Tuning a minibinder against a Corynebacterium zinc finger domain-containing protein

Target sequence: MTREKRSLREVLPLASMVANMVAVYDPMLPRNSEMLIRGWAEQLALTNLEDVDLKEGVLRAYRGQELPANRIGTIIFEATEARKVRLRSSVVRGLQSGGEVQRRQGPVLAAYESTGALGVACSDCAADVGSWCTRDGEPTRIPHVSRIALAKRDG

Starting binder: SLYYLLTELERIIFNAIVNYLTEDMSEEEKKRNRKILIKVFVKAKDIPGLDADDIFDILLDKVANQ

Folding the sequences together gives this model.
Amino acid sequence: MTREKRSLREVLPLASMVANMVAVYDPMLPRNSEMLIRGWAEQLALTNLEDVDLKEGVLRAYRGQELPANRIGTIIFEATEARKVRLRSSVVRGLQSGGEVQRRQGPVLAAYESTGALGVACSDCAADVGSWCTRDGEPTRIPHVSRIALAKRDG
Amino acid sequence: SLYYLLTELERIIFNAIVNYLTEDMSEEEKKRNRKILIKVFVKAKDIPGLDADDIFDILLDKVANQ
Repeated sequence: MTREKRSLREVLPLASMVANMVAVYDPMLPRNSEMLIRGWAEQLALTNLEDVDLKEGVLRAYRGQELPANRIGTIIFEATEARKVRLRSSVVRGLQSGGEVQRRQGPVLAAYESTGALGVACSDCAADVGSWCTRDGEPTRIPHVSRIALAKRDG
Repeated sequence: SLYYLLTELERIIFNAIVNYLTEDMSEEEKKRNRKILIKVFVKAKDIPGLDADDIFDILLDKVANQ
């Protein structure tokens, strides 16, 4: 599986931002090093990490008592984990369960609106007009295919 | 493009999922991810027993693991 590489020009601002943040925590970081920033940009170009993920990655990489031995590698690892959580949580309404915070994905309003699904009842889960589709007792993020198909026939 | 080989219903489903997954991305990132996700969607739509919500999870996992 081949990932599409971002251009160096696209990621240099991200690498510079990361270096600036790291400088707050890491006294051993070479300051104003174009070679460091370019080297980090080459590593970041192999990823789809965004600024919000990289900010969290830096915070996590420097949360411990020891400085990371592989700065950019640790930051990329932590940012990748943060990206997974962020992307999954973008559709989740937060619910607390059993004394732990547990995020659950809820319905994607834009998907229900753009498909017209709320205008018809679902033949799959029997959701009424205006109600979310359900699966295993939970609202589905995307309406059932049969409901979407019905909505488009009646449009 | 693989997108134009989809049925109208399949395009509606694809767009509903992908527009949400990519809404906070730059236009360049949206274009890149749509090219990747259409390939995954074409394979996933033909798997028996998957509903749209299962396809959502497959596409989400692909984007999150890029």

The target is a zinc finger domain-containing protein from Corynebacterium argentoratense, or possibly one domain of it, and the binder is a three-helix design of 66 residues. The site has two kinds of surface. A mostly nonpolar patch, including target Val108, Ala111, Ile142, Val145 and Ile148, receives the binder's first helix. Beside it, a target loop carrying Arg135 and Arg141 faces acidic residues in and just before the third helix.

All structures and outcomes here are computed, so each change in binding is a prediction rather than a measurement. Every variant is built on, and compared with, the current lead, meaning the best design so far.

1. Under I17V/D54E, predicted affinity for the target drops sharply. In the starting binder, Ile17 of the first helix rests against target Ile142, and Asp54 of the third forms a salt bridge with target Arg135. The substitutions keep each residue's character but shorten one side chain and lengthen the other. The variant cannot be placed reliably on the target, and either change could be responsible.

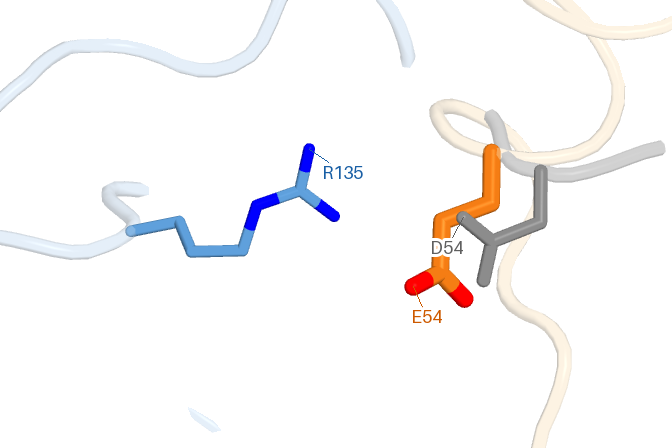
D54E beside target Arg135, with the old side chain in gray, the new one in orange and the target in blue. In every panel, a dashed line is a polar contact in that particular model; the text counts only contacts that most of the models share.

2. Following Y20W/E28R, the binder is expected to hold the target less tightly. Tyr20, in the first helix, touches target Val91 and Val108 and hydrogen-bonds to the Val91 backbone. Tryptophan keeps the nonpolar contacts but loses that bond. In the second helix, Glu28 near target Glu10 becomes an arginine against target Arg6, trading one like-charge pairing for another. A new salt bridge from binder Asp24 to target Arg93 apparently fails to compensate.

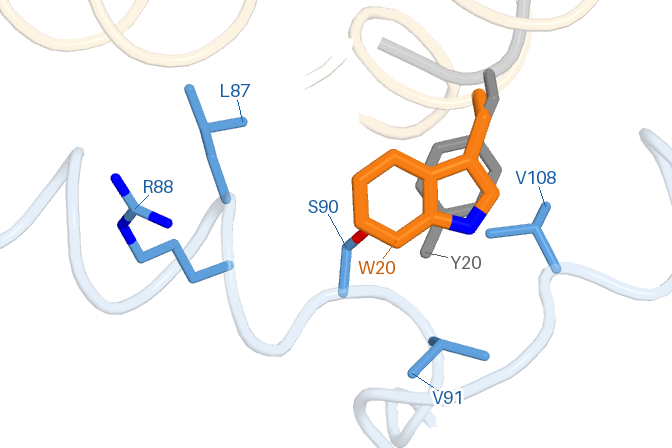
Y20W among target Leu87, Arg88, Ser90, Val91 and Val108.

3. V40L/D53E improves predicted binding, and this variant becomes the current lead. Like the aspartate it replaces, Glu53 in the third helix pairs with target Arg141 and hydrogen-bonds to the backbone of Arg141 and Ile142, but it also reaches target Arg135. Leu40 in the second helix grazes target Val24, where valine had no consistent partner. The binder also shifts, and its Asp61 gains a salt bridge to target Arg63, so the benefit may have several sources.

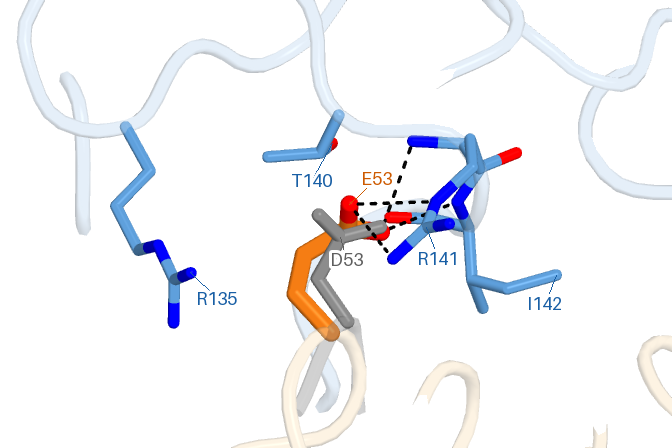
D53E with target Arg135, Thr140, Arg141 and Ile142, the old binder overlaid on the new pose.

4. The binder bearing K43Y/D54T is predicted to stick far worse than the current lead. Lys43 of the second helix lies against target Val24 in the lead, while Asp54 bridges target Lys55 and Arg135. No dependable bound structure emerges for the variant. Removing an acid from between positive charges is a plausible cost, though the bulky tyrosine may also interfere.

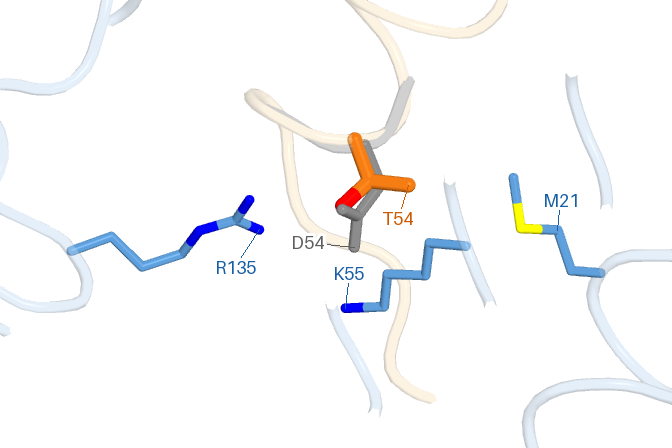
D54T with target Met21, Lys55 and Arg135, the variant overlaid on the earlier pose.

5. D57E/L60R seems to diminish modelled affinity. Both positions are in the third helix. Asp57 forms salt bridges with target Arg104 and Arg141, whereas Glu57 keeps only the latter. Leu60, which leans on target Arg103, becomes a positive charge close to target Arg141. Repulsion there may help explain why binder Glu53 also loses the hydrogen bond from its backbone to that arginine.

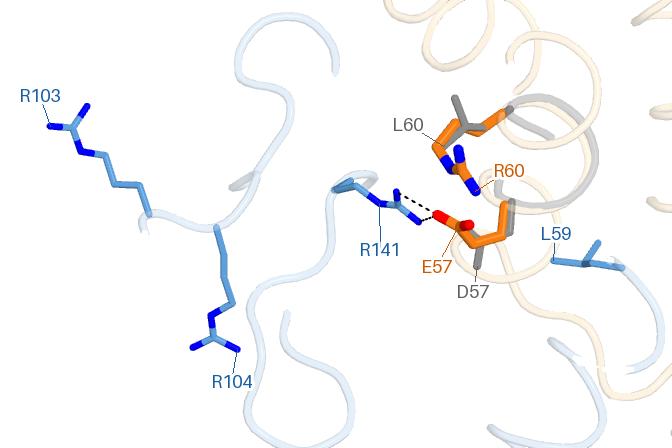
D57E/L60R with target Leu59, Arg103, Arg104 and Arg141.

6. Under D51T/L60E, computed affinity falls steeply. Asp51, in the loop before the third helix, has a salt bridge to target Arg135, which threonine reduces to a hydrogen bond. Glu60 exchanges leucine's contact with target Arg103 for salt bridges to Arg104 and Arg141. These look attractive, but charged groups must shed water to pair, and here they may not repay what is given up.

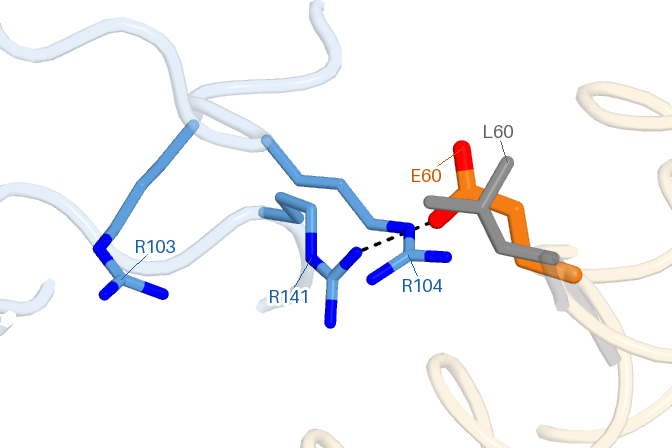
L60E with target Arg103, Arg104 and Arg141.

7. Following A52Q/N65L, the binder is predicted to grip the target more tightly, and both substitutions carry forward. Ala52, at the start of the third helix, only brushes target Ile142. Glutamine lies along target Ile142, Pro143 and His144 and hydrogen-bonds to the Ile142 backbone. At the helix's far end, Leu65 touches target Arg63 just as asparagine does. Position 52 thus shows the clearer structural gain, although this variant does not isolate it.

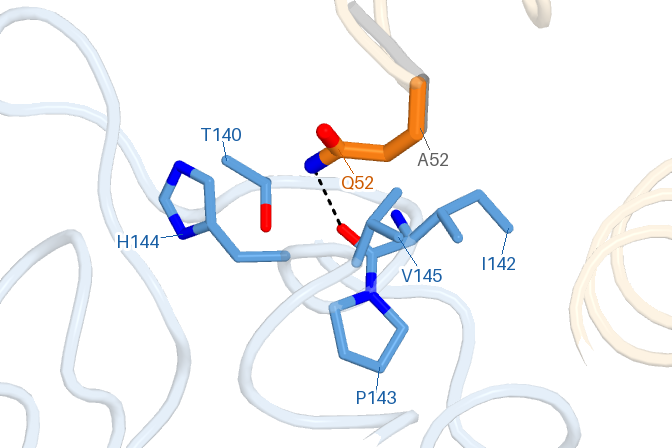
A52Q with target Thr140, Ile142, Pro143, His144 and Val145.

8. I47L/L65Q strengthens binding in the prediction and becomes the current lead. Neither residue changes partner: loop position 47 still meets target Asn20, and position 65 still meets target Arg63. Nearby, the backbone of binder Pro48 gains a hydrogen bond to target Asn20, and binder Asp61 settles against target Arg63. Leucine's different branching may seat the loop better, and polar glutamine may suit its arginine neighbor.

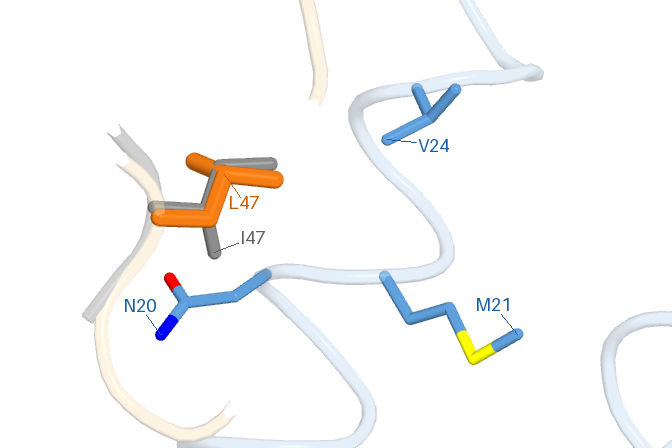
I47L with target Asn20, Met21 and Val24.

9. The binder bearing I12Y/L60E is expected to stick less well than the current lead. Ile12 in the first helix contacts target Thr115 and Lys152, and tyrosine retains only Lys152. Glu60 replaces leucine's contact with target Arg104 by a hydrogen bond to its backbone and salt bridges to target Arg103 and Arg141. However, the binder moves and loses its hold on target Asn20 and Val24, which may outweigh these gains and new contacts with target Val91 and Val92.

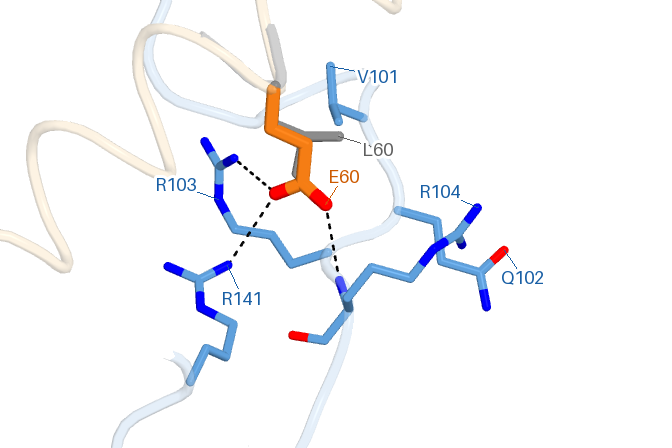
L60E with target Arg103, Arg104 and Arg141, the old binder overlaid on the new pose.

10. I12Y/E53D seems to cut predicted affinity severely. Binder Tyr12 again misses target Thr115. Asp53 preserves the bonds to target Arg141 and Ile142 but no longer reaches Arg135. These modest losses do not fully explain so large a drop, especially as binder Asp57 gains a salt bridge to target Arg104.

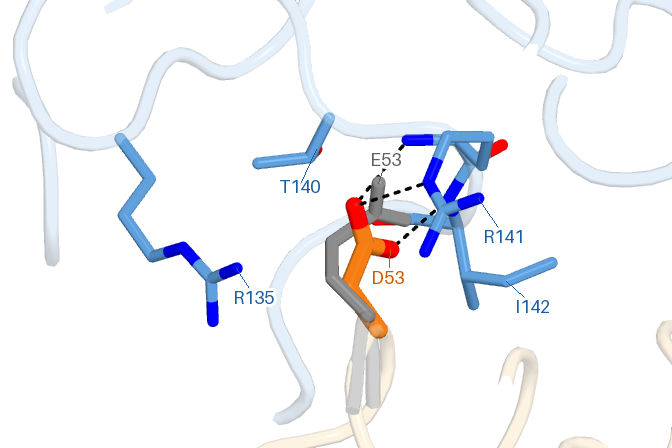
E53D with target Arg135, Thr140, Arg141 and Ile142.

11. Under Y20Q/L60I, modelled affinity goes down a long way. In the lead, Tyr20 sits against target Val108 and Leu60 against target Arg104. Glutamine removes an aromatic surface, and isoleucine moves a branch next to the helix backbone. Either could spoil the fit, but the variant's placement is too uncertain to tell.

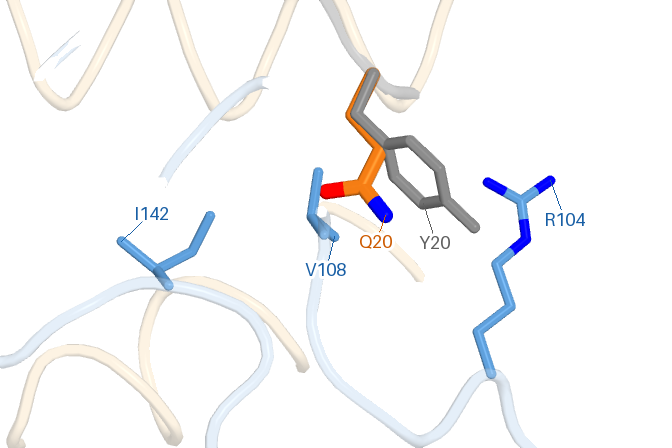
Y20Q with target Arg104, Val108 and Ile142, the variant overlaid on the earlier pose.

12. Following Y20W/A44V, the design is predicted to bind less tightly. Trp20 keeps tyrosine's contact with target Val108 and adds Val91. In the second helix, Ala44 skims target Val24, yet the larger valine finds no lasting contact. The binder shifts, and its Lys43, Pro48 and Leu50 lose target Val24, Asn20 and Met21, respectively. The gain at one edge of the site appears to come at the expense of another.

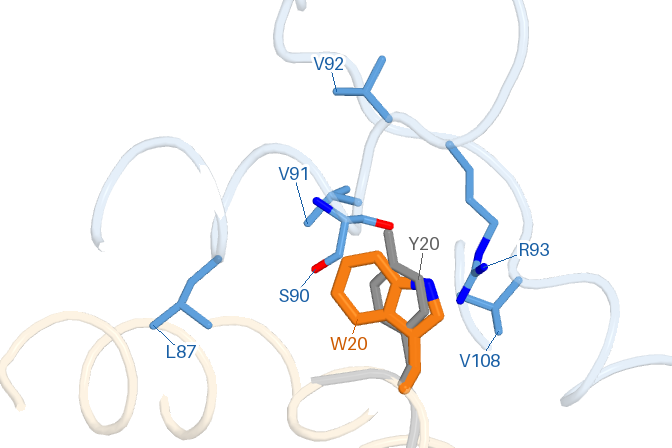
Y20W with target Leu87, Val91, Val92 and Val108, the old binder overlaid on the new pose.

13. A16Y/Y20F greatly weakens computed binding. Ala16 in the first helix faces target Ala111, a meeting of small side chains that probably leaves little room for tyrosine. Phenylalanine at position 20 removes the hydroxyl from the ring that meets target Val108. Crowding at position 16 remains a guess, since the variant yields no trustworthy complex.

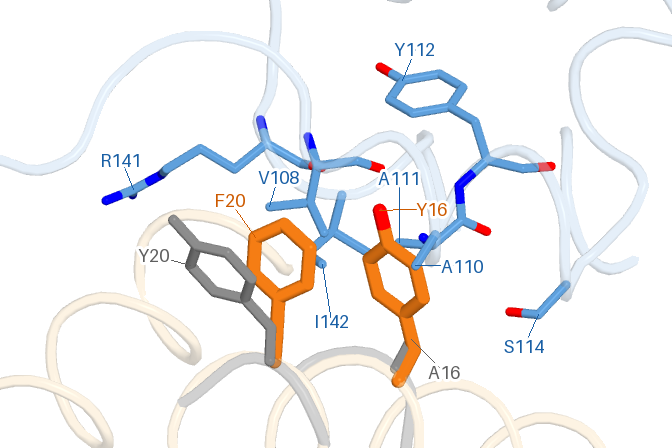
A16Y/Y20F with target Val108, Ala111, Tyr112 and Ile142, the variant overlaid on the earlier pose.

14. The binder bearing G49S/E53L is modelled as sticking much worse than the current lead. Leucine cannot reproduce the salt bridge from Glu53 to target Arg141, or its side-chain hydrogen bonds to the target backbone. Gly49 has only glancing contact with target Met17 and Lys55, but serine could restrict the shape of this binder loop. No convincing bound arrangement is available to check either idea.

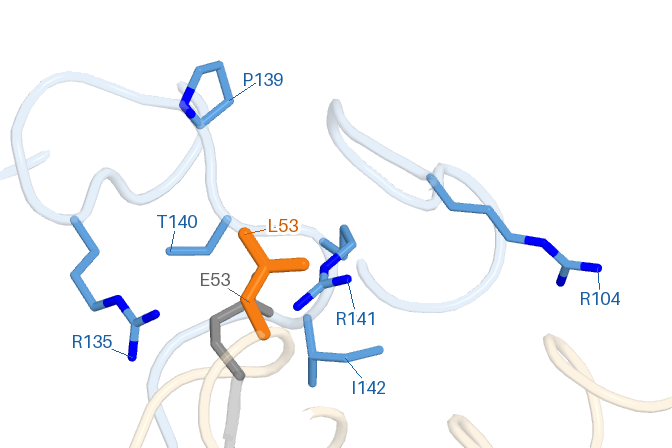
E53L with target Arg135, Thr140, Arg141 and Ile142, the variant overlaid on the earlier pose.

15. Y20F/L60I seems to diminish predicted affinity markedly. Phe20 still meets target Val108, while Ile60 gives up leucine's contact with target Arg104 and scarcely reaches Arg141. Binder Lys43 also leaves target Val24, and binder Asp61 no longer nestles against target Leu59 and Arg63. Even conservative substitutions can apparently loosen contacts elsewhere.

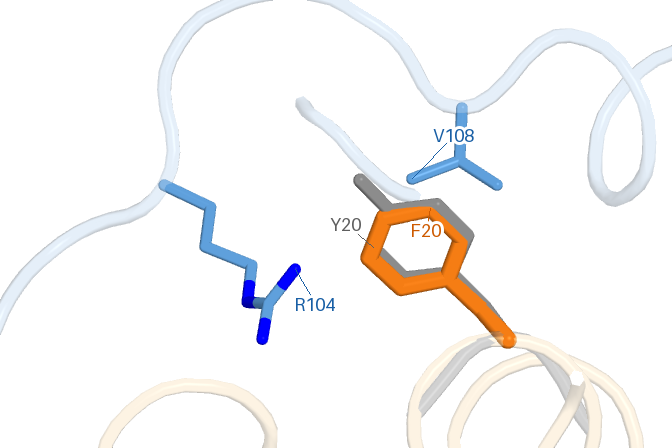
Y20F with target Arg104 and Val108, the old binder overlaid on the new pose.

16. Under L47I/Q52S, expected affinity plunges. Ser52 still touches target Ile142 but lacks glutamine's hydrogen bond to its backbone and the reach to Pro143 and His144. Ile47 stays against target Asn20, yet the bond from binder Pro48 to that residue disappears. Features gained in variants 7 and 8 are thus lost together, and new hydrogen bonds to target Lys55 and Arg63 do not appear to replace them.

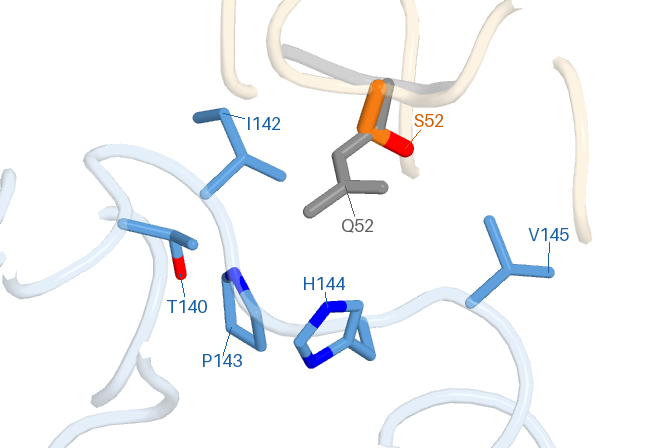
Q52S with target Thr140, Ile142, Pro143, His144 and Val145.

17. D51S/L60I weakens predicted binding by a wide margin. Serine removes the charge that binder Asp51 offers target Arg135, and isoleucine reshapes the side chain resting on target Arg104. The variant has no well-defined position on the target, so its contacts cannot settle which matters more.

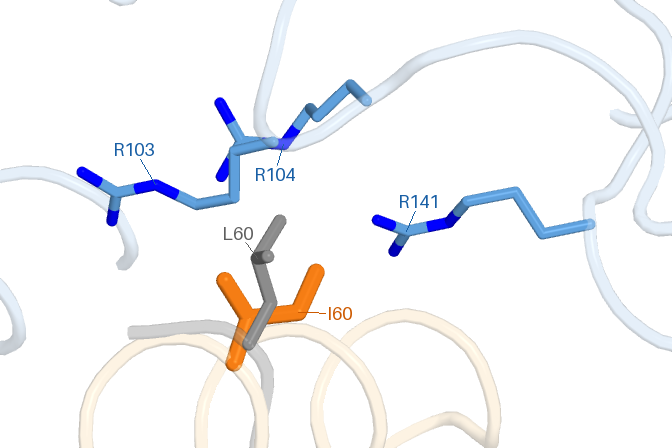
L60I with target Arg103, Arg104 and Arg141.

The best design overall is variant 8, which carries V40L/I47L/A52Q/D53E/N65Q relative to the start. It is predicted to bind far better than the starting binder, and its interface is modelled with confidence.

Final binder: SLYYLLTELERIIFNAIVNYLTEDMSEEEKKRNRKILIKLFVKAKDLPGLDQEDIFDILLDKVAQQ

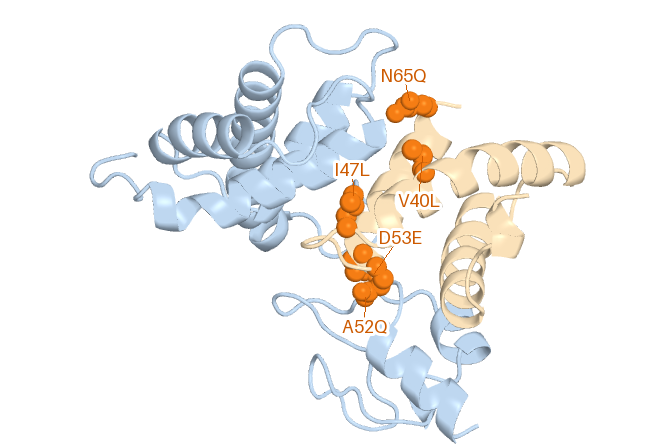
The final complex, with the target in pale blue, the binder in pale orange and side chains that differ from the start as orange spheres.

What does this target want from a binder? Because the substitutions come in pairs, preferences at single positions are inferences. Above all, the predictions favor an acidic face against the target's basic residues: binder Asp51 and Asp54 at target Arg135, with Asp54 also reaching Lys55, binder Glu53 and Asp57 at target Arg141, and binder Asp61 at target Arg63. Reach appears to matter alongside charge. The long polar side chains of binder Gln52 and Glu53 engage the target backbone around Ile142, and the designs that shorten them fare much worse.

The predictions also favor keeping the first helix's largely nonpolar stripe of Leu9, Ile12, Ile13, Ala16, Ile17 and Tyr20. At another edge, binder Lys43, Leu47, Pro48, Leu50 and Ile58 cover the target helix around Asn20, Met21 and Val24, and several variants with weaker predicted binding lose part of that coverage.

Finally, the predictions argue against removing the acids at binder positions 51, 53 and 54, placing tyrosine at 12 or 16, or replacing Tyr20, even with another aromatic residue. They favor leucine at position 60 despite the surrounding target arginines: every variant with arginine, isoleucine or glutamate there is predicted to bind worse, even when it makes new salt bridges.